The starting design is an antibody Fv that sits across a charged helix of its target, a DUF4442 domain-containing protein from an Acidobacteriota bacterium. The structures and binding effects described here are all predicted, and none is measured.

Target: MYIGALVVGAEVAAGLMAWRRIDESGVPINLLFKDIRGDFLRRPDADVFFTCTEGKEIDRLVEKAAETGERQEMPLNIIVTVPSTAGDDPVARFTMTLTIKKK

Starting Fv: VH: QVQLKQSGPGLVQPSQSLSITCTVSGFSLSISWDHWVRQSPGKGLEWLGVIYHSGRTIYNTPFTSRLSINKDNSKSQVFFKMNSLQSNDTAIYYCAREDLSDDSDMPYWGQGTLVTVSA VL: DILLTQSPVILSVSPGERVSFSCRASQSVQNYLHWYQQRTNGSPRLLIKYASTLESGIPSRFSGSGSGTDFTLSINSVESEDIADYYCQQSKFDPDTFGAGTKLELK

Predicted structure:
Amino acid sequence: MYIGALVVGAEVAAGLMAWRRIDESGVPINLLFKDIRGDFLRRPDADVFFTCTEGKEIDRLVEKAAETGERQEMPLNIIVTVPSTAGDDPVARFTMTLTIKKK
Amino acid sequence: QVQLKQSGPGLVQPSQSLSITCTVSGFSLSISWDHWVRQSPGKGLEWLGVIYHSGRTIYNTPFTSRLSINKDNSKSQVFFKMNSLQSNDTAIYYCAREDLSDDSDMPYWGQGTLVTVSA
Amino acid sequence: DILLTQSPVILSVSPGERVSFSCRASQSVQNYLHWYQQRTNGSPRLLIKYASTLESGIPSRFSGSGSGTDFTLSINSVESEDIADYYCQQSKFDPDTFGAGTKLELK
Repeated sequence: MYIGALVVGAEVAAGLMAWRRIDESGVPINLLFKDIRGDFLRRPDADVFFTCTEGKEIDRLVEKAAETGERQEMPLNIIVTVPSTAGDDPVARFTMTLTIKKK
Repeated sequence: QVQLKQSGPGLVQPSQSLSITCTVSGFSLSISWDHWVRQSPGKGLEWLGVIYHSGRTIYNTPFTSRLSINKDNSKSQVFFKMNSLQSNDTAIYYCAREDLSDDSDMPYWGQGTLVTVSA
Repeated sequence: DILLTQSPVILSVSPGERVSFSCRASQSVQNYLHWYQQRTNGSPRLLIKYASTLESGIPSRFSGSGSGTDFTLSINSVESEDIADYYCQQSKFDPDTFGAGTKLELK
């Protein structure tokens, strides 16, 4: 699997999570990722899974952005695993800076 | 000097509804989440749900069909309603407030409301 | 749901002794673990937030440590007003969950 495919997967996973939380808020909010950093630890040799566990933290950020109208930012951490061959051991890690602002 | 004061009846008949009002005073301008937690001898402390500052709610799964949390920001009040009470719903019910502007998780608690459901 | 297992159920100590309370999570909650004190007829009182940060107004004899799945609350010299039940609570995942508590009593 190409490194670029992992980057796209991480970006999609982070974006979908953040977008769903914003959508559930009912408030028009612009979503961007400011940067991305990736560490590639092992070559994936089977199906990959992307995990981000920061949903409650995103909800807090969305509540602040909606109420203040000020730009809010936080890092998101995405862990990439291949459970069938490597279990819970990460094959890659990404950090992406979520930046949001009320429209 | 944030204080949460709870009101509501203490004795409830089976299958009836419970209503508790949590009134918040000493309030500074902040973004807050208001939680509800109950405590019983058999189950200990049990989180029931939260209402976000925006009014969005999240309920613990066993309670989704019979729990309703609402708020009136103009009166600084949070309303808890639970339907279809049974004897195992006997507990002390608490409201708790979390301030999103400081990294604290539920530092402000109401005095509790003892609710007894007769057998 | 995240299960929090507190041990022991009861701690019996003499005044001035050091005590430790254990809380073990069924999966990692990172540092989203908080400690509460509850005195008889009282509401829960936040002592330690985010595993190790002392809440404002709490005496410095209280401390917290740990991360992931294993957490400890310590009192370095127990005083009579510390007689209470102690609970851990996680806030990383919905629903929030609490441990069953540890009772502190004096000999």

Numbering is sequential along each chain. Antibody residues are marked VH or VL, and unmarked residues are the target's.

VH covers the helix from D59 to E67, with VH W33 lying over D59, R60 and E63 and VH Y52 hydrogen-bonding to D59. VH R56 forms salt bridges with E24 and D59, and VH E98 with R60. VL takes the start of the helix and the loop before it, where VL D94 and D96 pair with K56 and VL F93 rests on T53.

The first mutant, VH S54A+D105A with VL K92L, sends computed binding up. In CDR-L3, leucine gives up the lysine's salt bridge to E57 and hydrogen bond to the T53 backbone, settling against E54 instead. VH A54 loses the serine's bonds to E63, though VH W33 gains one, and VH A105 drops a marginal contact with R60. These polar contacts appear dispensable, and all three mutations enter the baseline.

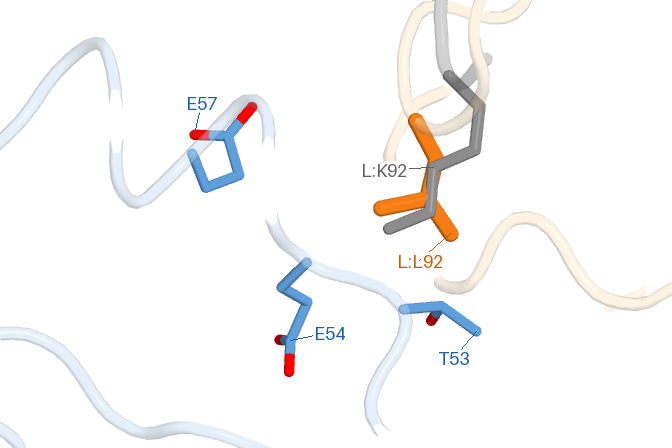
VL K92L beside target T53, E54 and E57, with the old side chain gray, the new one orange and target residues blue. Only one of the repeated predictions is pictured each time, with dashes for its possible hydrogen bonds; the description keeps to bonds found in a majority of the models.

With VH Y52K+A54V and VL Y32Q, computed binding goes down sharply. VH K52 makes a salt bridge to D59, but loses the ring's contact with E63 and brings positive charge near R21. VH V54 still only grazes E63, and VL Q32 trades packing against E57 for a hydrogen bond. The new polar pairs apparently cannot replace the aromatic surfaces.

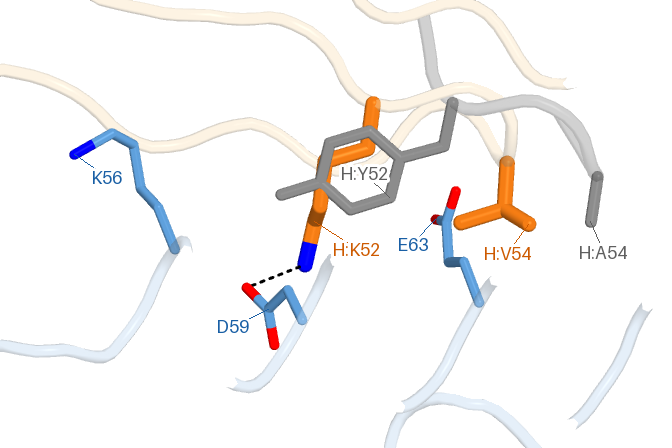
VH Y52K+A54V with target K56, D59 and E63.

VH Y52F with VL F93H also takes computed binding far down. The CDR-H2 ring still covers D59 and E63, but has no hydroxyl to donate to D59. VL H93 keeps the T53 contact and adds a hydrogen bond. The missing hydroxyl is a plausible cause, though the histidine may share responsibility.

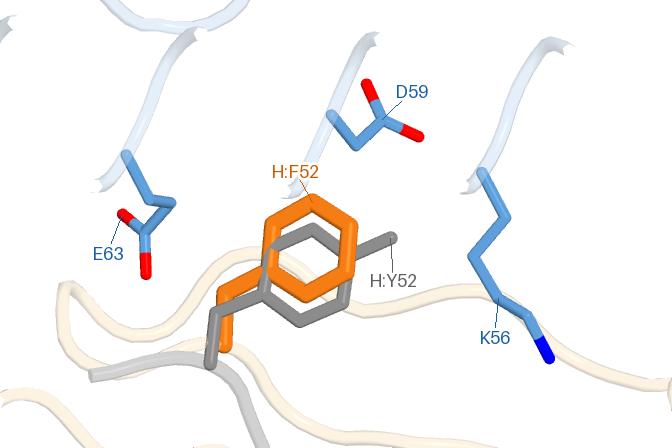
VH Y52F with target K56, D59 and E63.

For VH Y52D+E98L with VL D94Q, computed binding goes down steeply, and the complex cannot be placed reliably. Judging from the baseline, the mutant would set an acid beside D59 and E63 while removing charged partners of R60 and K56.

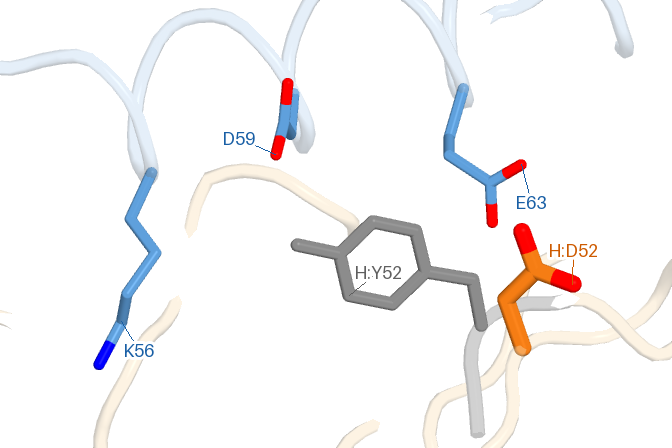
VH Y52D laid onto the baseline's pose, with target K56, D59 and E63.

Computed binding goes down with VH L100I and VL D94S. In CDR-H3, leucine spans R60 and K64, whose long aliphatic stems suit a hydrophobic partner, whereas isoleucine holds only R60. The short, neutral VL S94 loses both the packing and the salt bridge with K56.

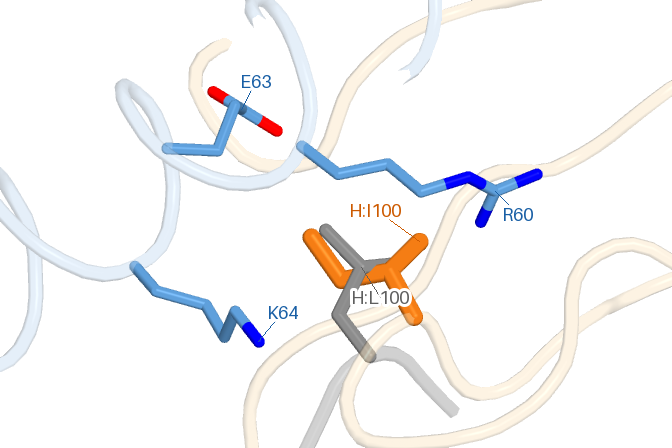
VH L100I with target R60, E63 and K64.

Combining VH R56K+L100P with VL F93Y drives computed binding a long way down. VH K56 keeps the salt bridges to E24 and D59, and VL Y93 stays on T53. Proline, which constrains the loop backbone, retains R60 but loses K64, making it the likeliest culprit.

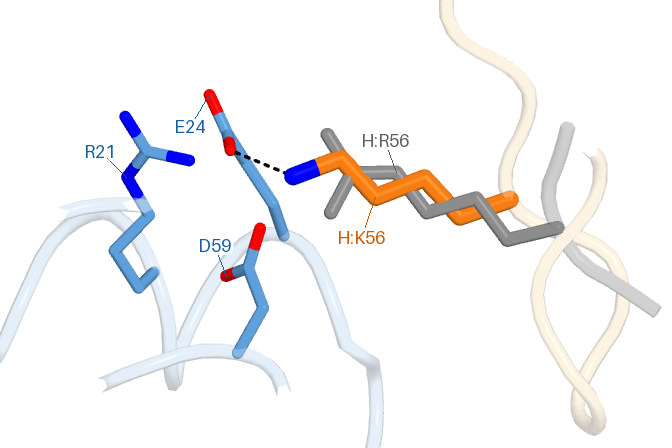
VH R56K with target R21, E24 and D59.

When VH L100I is paired with VL F93L+D96N, computed binding goes down. This time isoleucine leaves R60 for E63 and a backbone hydrogen bond to K64. VL L93 loses hold of T53, and VL N96, being uncharged, cannot keep the salt bridge to K56.

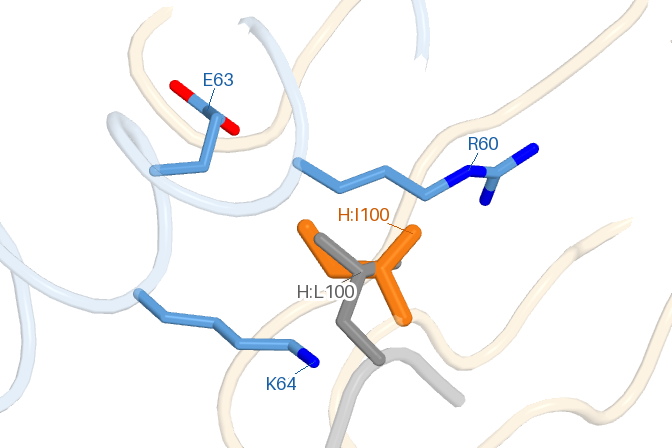
VH L100I with target R60, E63 and K64.

VH I31M with VL Y32N+F93W brings computed binding down heavily. The CDR-H1 methionine keeps E67 but shifts from K64 to E63, and VL N32 scarcely reaches E57, which the tyrosine covered. VL W93 spreads from T53 onto E54 and N77, so a broader footprint here does not rescue the mutant.

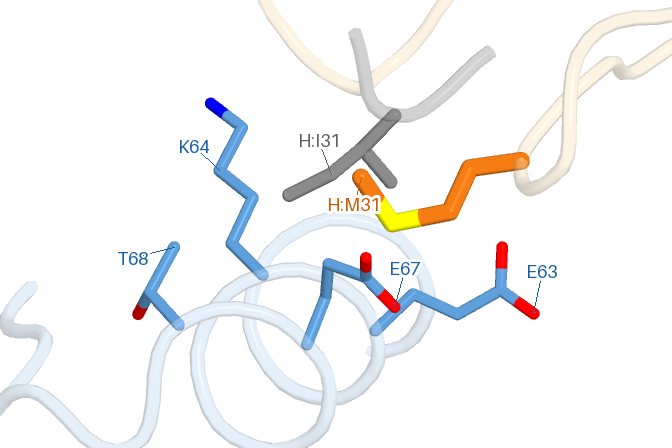
VH I31M with target E63, K64, E67 and T68.

Computed binding goes down for VH H53G+D103N with VL S91I. Glycine keeps the backbone hydrogen bond to E63 but has no side chain to lay against E67, and VH N103 loses a faint contact with K64. VL I91 merely brushes the helix and lacks the serine's backbone hydrogen bond to K56, perhaps because its bulk shifts the loop.

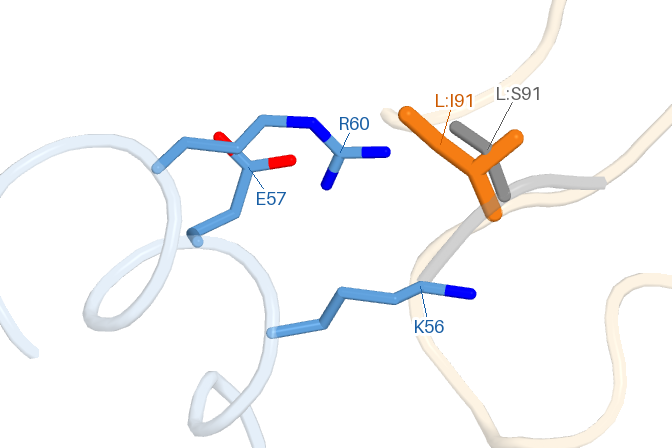
VL S91I with target K56, E57 and R60.

VL Y32F+L92I+D94A sends computed binding down. VL F32 still lies against E57, while VL I92 moves from E54 to T53. The clearest chemical loss is at VL A94, which has neither the charge nor the reach to engage K56.

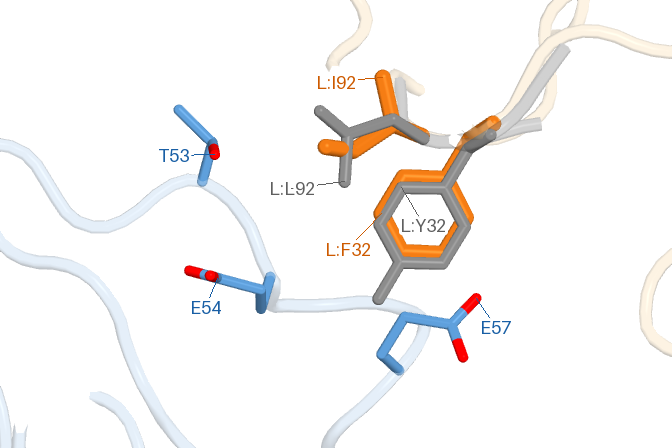
VL L92I+Y32F with target T53, E54 and E57.

With VL L92F+F93Y+D96S, computed binding goes down by a wide margin. VL F92 keeps E54 and adds T53, and VL Y93 stays on T53, but VL S96 forfeits the salt bridge to K56. Extra aromatic contact at the loop seems a poor substitute for that charge pair.

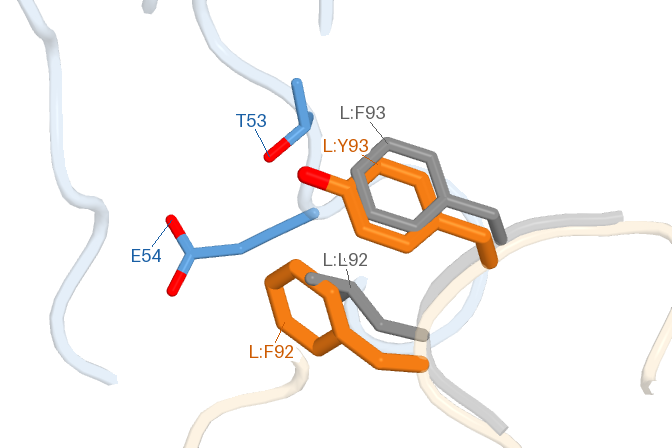
VL L92F+F93Y with target T53 and E54.

VH L100K with VL F93Y pushes computed binding far down. The tyrosine holds T53 as before, but VH K100 makes no lasting contact with the target. A positive side chain is probably unwelcome where leucine lay against R60 and K64, both positive themselves.

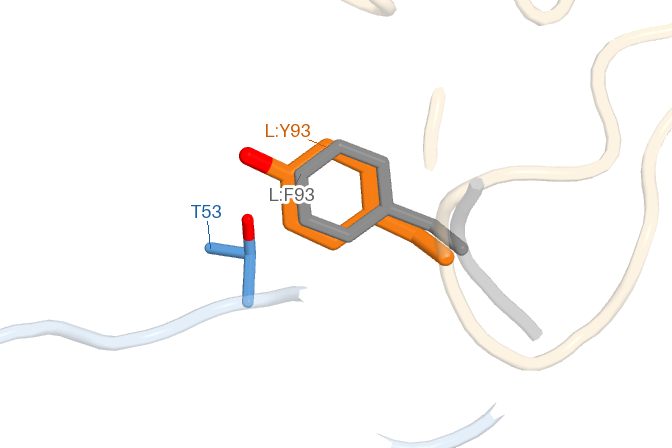
VL F93Y with target T53.

For VL Y32W+L92V, computed binding goes down. Tryptophan preserves the E57 contact without adding another. The shorter valine loses E54 and only skims T53 and K56, and neighboring VL S91 loses its backbone bond to K56. Leucine's reach may matter here.

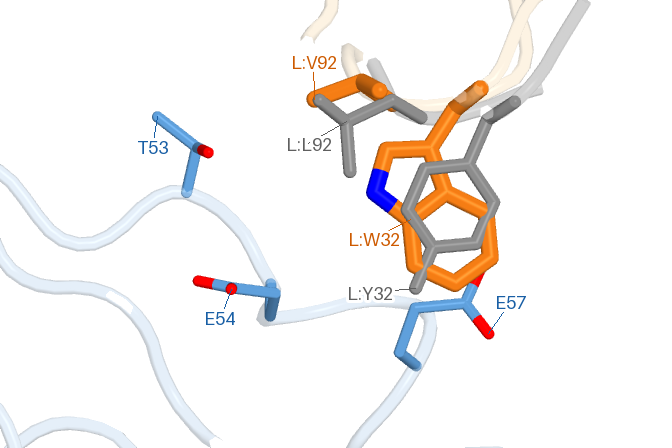
VL L92V+Y32W with target T53, E54 and E57.

VH H53N with VL S91L takes computed binding down. Asparagine, like glycine, keeps the backbone bond to E63 and loses E67, while leucine, like isoleucine, loses the bond to K56. Since these positions again change together, their costs cannot be separated.

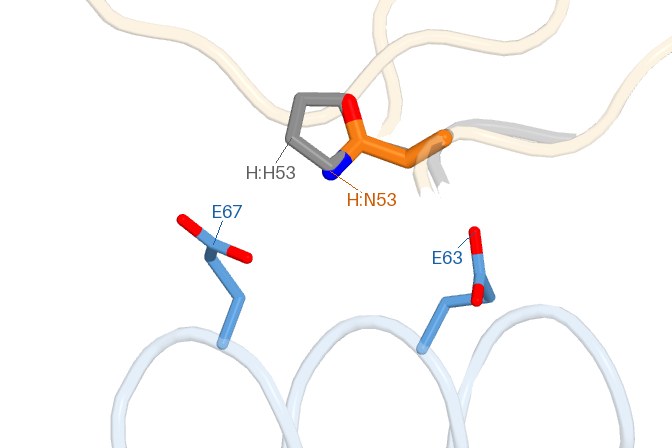
VH H53N with target E63 and E67.

Computed binding goes down sharply with VH I31T and VL D96H, and no dependable arrangement of the complex emerges. Threonine would offer less hydrophobic surface to K64 and E67, and histidine removes an acid that pairs with K56, but there are no new contacts to inspect.

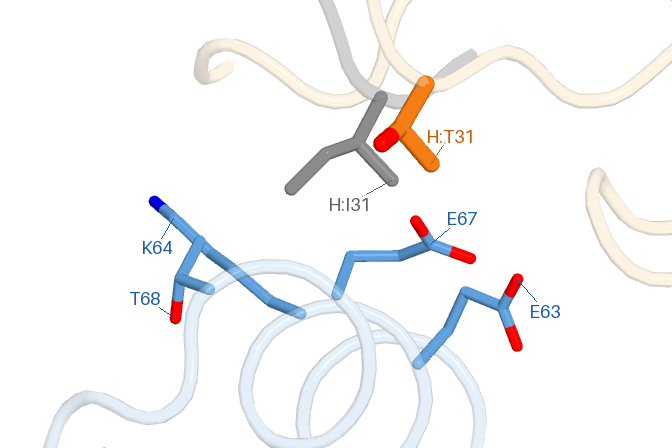
VH I31T with target E63, K64, E67 and T68.

VH A54S+R56K with VL F93Y leaves computed binding about level, and the baseline stays. The restored serine bonds to E63 again, VH K56 keeps E24 but loses D59, and VL Y93 remains on T53. Unless the effects cancel, all three are tolerated. That points to the accompanying mutations as the main cause of the earlier drops involving VL F93Y.

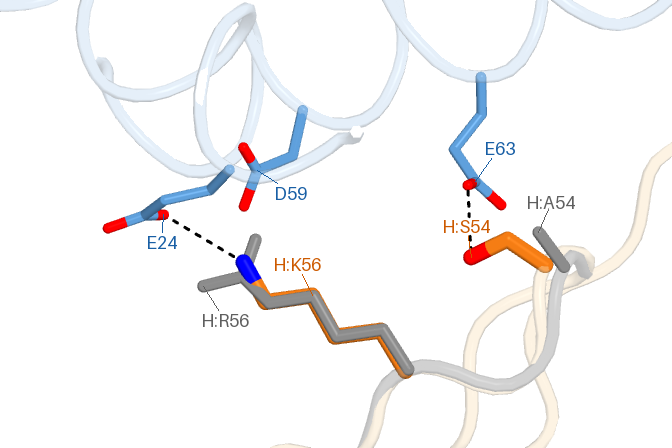
VH R56K+A54S with target E24, D59 and E63.

With VH I58W+S101L, computed binding goes up, and both mutations join the baseline. Neither original residue had a stable target contact. Now VH L101 lies against E67 and VH W58 just grazes R21. Elsewhere, VH W47 meets K56, and VL Q30 and Y32 reach P75 on a target strand, while VH I31 loses K64 and VH Y52 and H53 lose contacts with E63. The gain may reflect this reseating as much as either side chain.

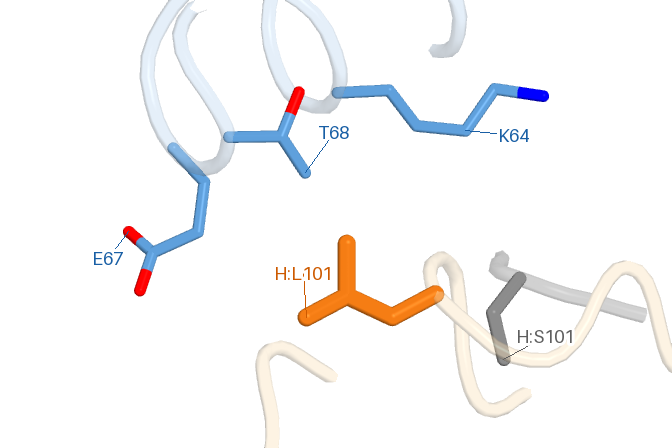
VH S101L with target K64, E67 and T68.

On this baseline, VH L100I with VL F93Y sends computed binding down. Leucine now spans R60, E63 and K64, but isoleucine keeps only R60. VL Y93 retains the phenylalanine's current contacts, E54 and N77, and adds a hydrogen bond to N77. The loss therefore more likely comes from isoleucine, whose branch near the backbone may limit its coverage of the helix.

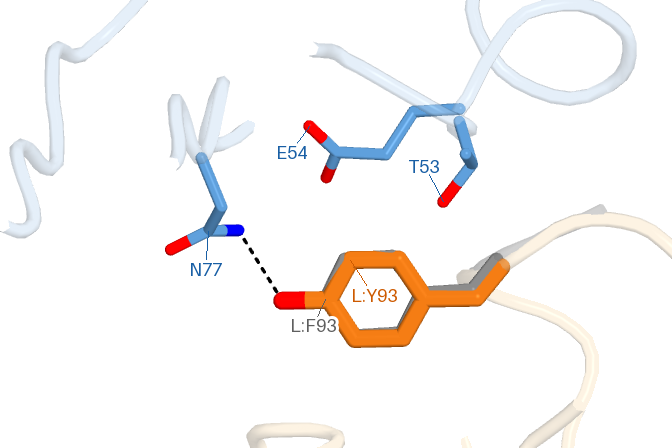
VL F93Y with target T53, E54 and N77.

The best design overall carries VH S54A+I58W+S101L+D105A and VL K92L. Its computed binding is far above that of the starting Fv, and its interface is predicted with confidence.

Final Fv: VH: QVQLKQSGPGLVQPSQSLSITCTVSGFSLSISWDHWVRQSPGKGLEWLGVIYHAGRTWYNTPFTSRLSINKDNSKSQVFFKMNSLQSNDTAIYYCAREDLLDDSAMPYWGQGTLVTVSA VL: DILLTQSPVILSVSPGERVSFSCRASQSVQNYLHWYQQRTNGSPRLLIKYASTLESGIPSRFSGSGSGTDFTLSINSVESEDIADYYCQQSLFDPDTFGAGTKLELK

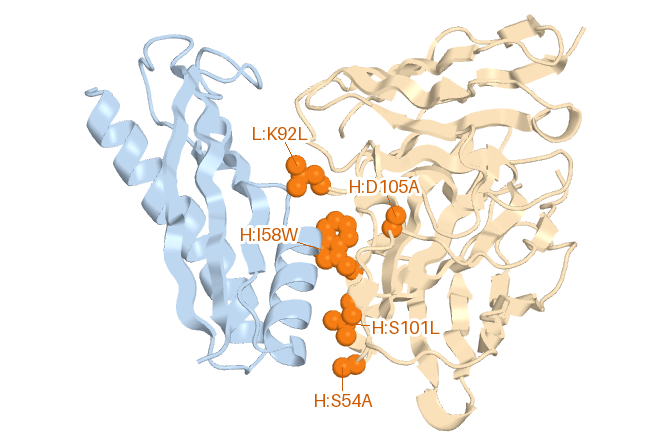
The final complex, with the target pale blue, the Fv pale orange and side chains that differ from the start as orange spheres.

The predictions favor a binder that covers the stems of this target's charged side chains with hydrophobic residues and pairs selected tips with opposite charges. Along the helix, that means tryptophan at VH 33, isoleucine at VH 31, and leucines at VH 100 and 101 over R60, E63, K64 and E67. Tyrosine at VH 52 supplies both a ring and a hydrogen bond for D59. At the loop and adjoining strand, VL Y32, L92 and F93 cover E54, E57, P75 and N77.

For the charges, the predictions favor acids at VL 96 for K56 and VH 98 for R60, with VH D103 also pairing with K64 in the final model. A base at VH 56 meets E24, and lysine appears able to stand in for arginine. Aspartate is also favored at VL 94, which ends up hydrogen-bonded to the backbone of T53, G55 and K56.

The changes to avoid are removing either VL aspartate, replacing VH Y52 or L100, and enlarging VL S91 while shrinking VH H53. Every mutant that does so has lower computed binding, although each carries several mutations, so the case against any single one remains an inference.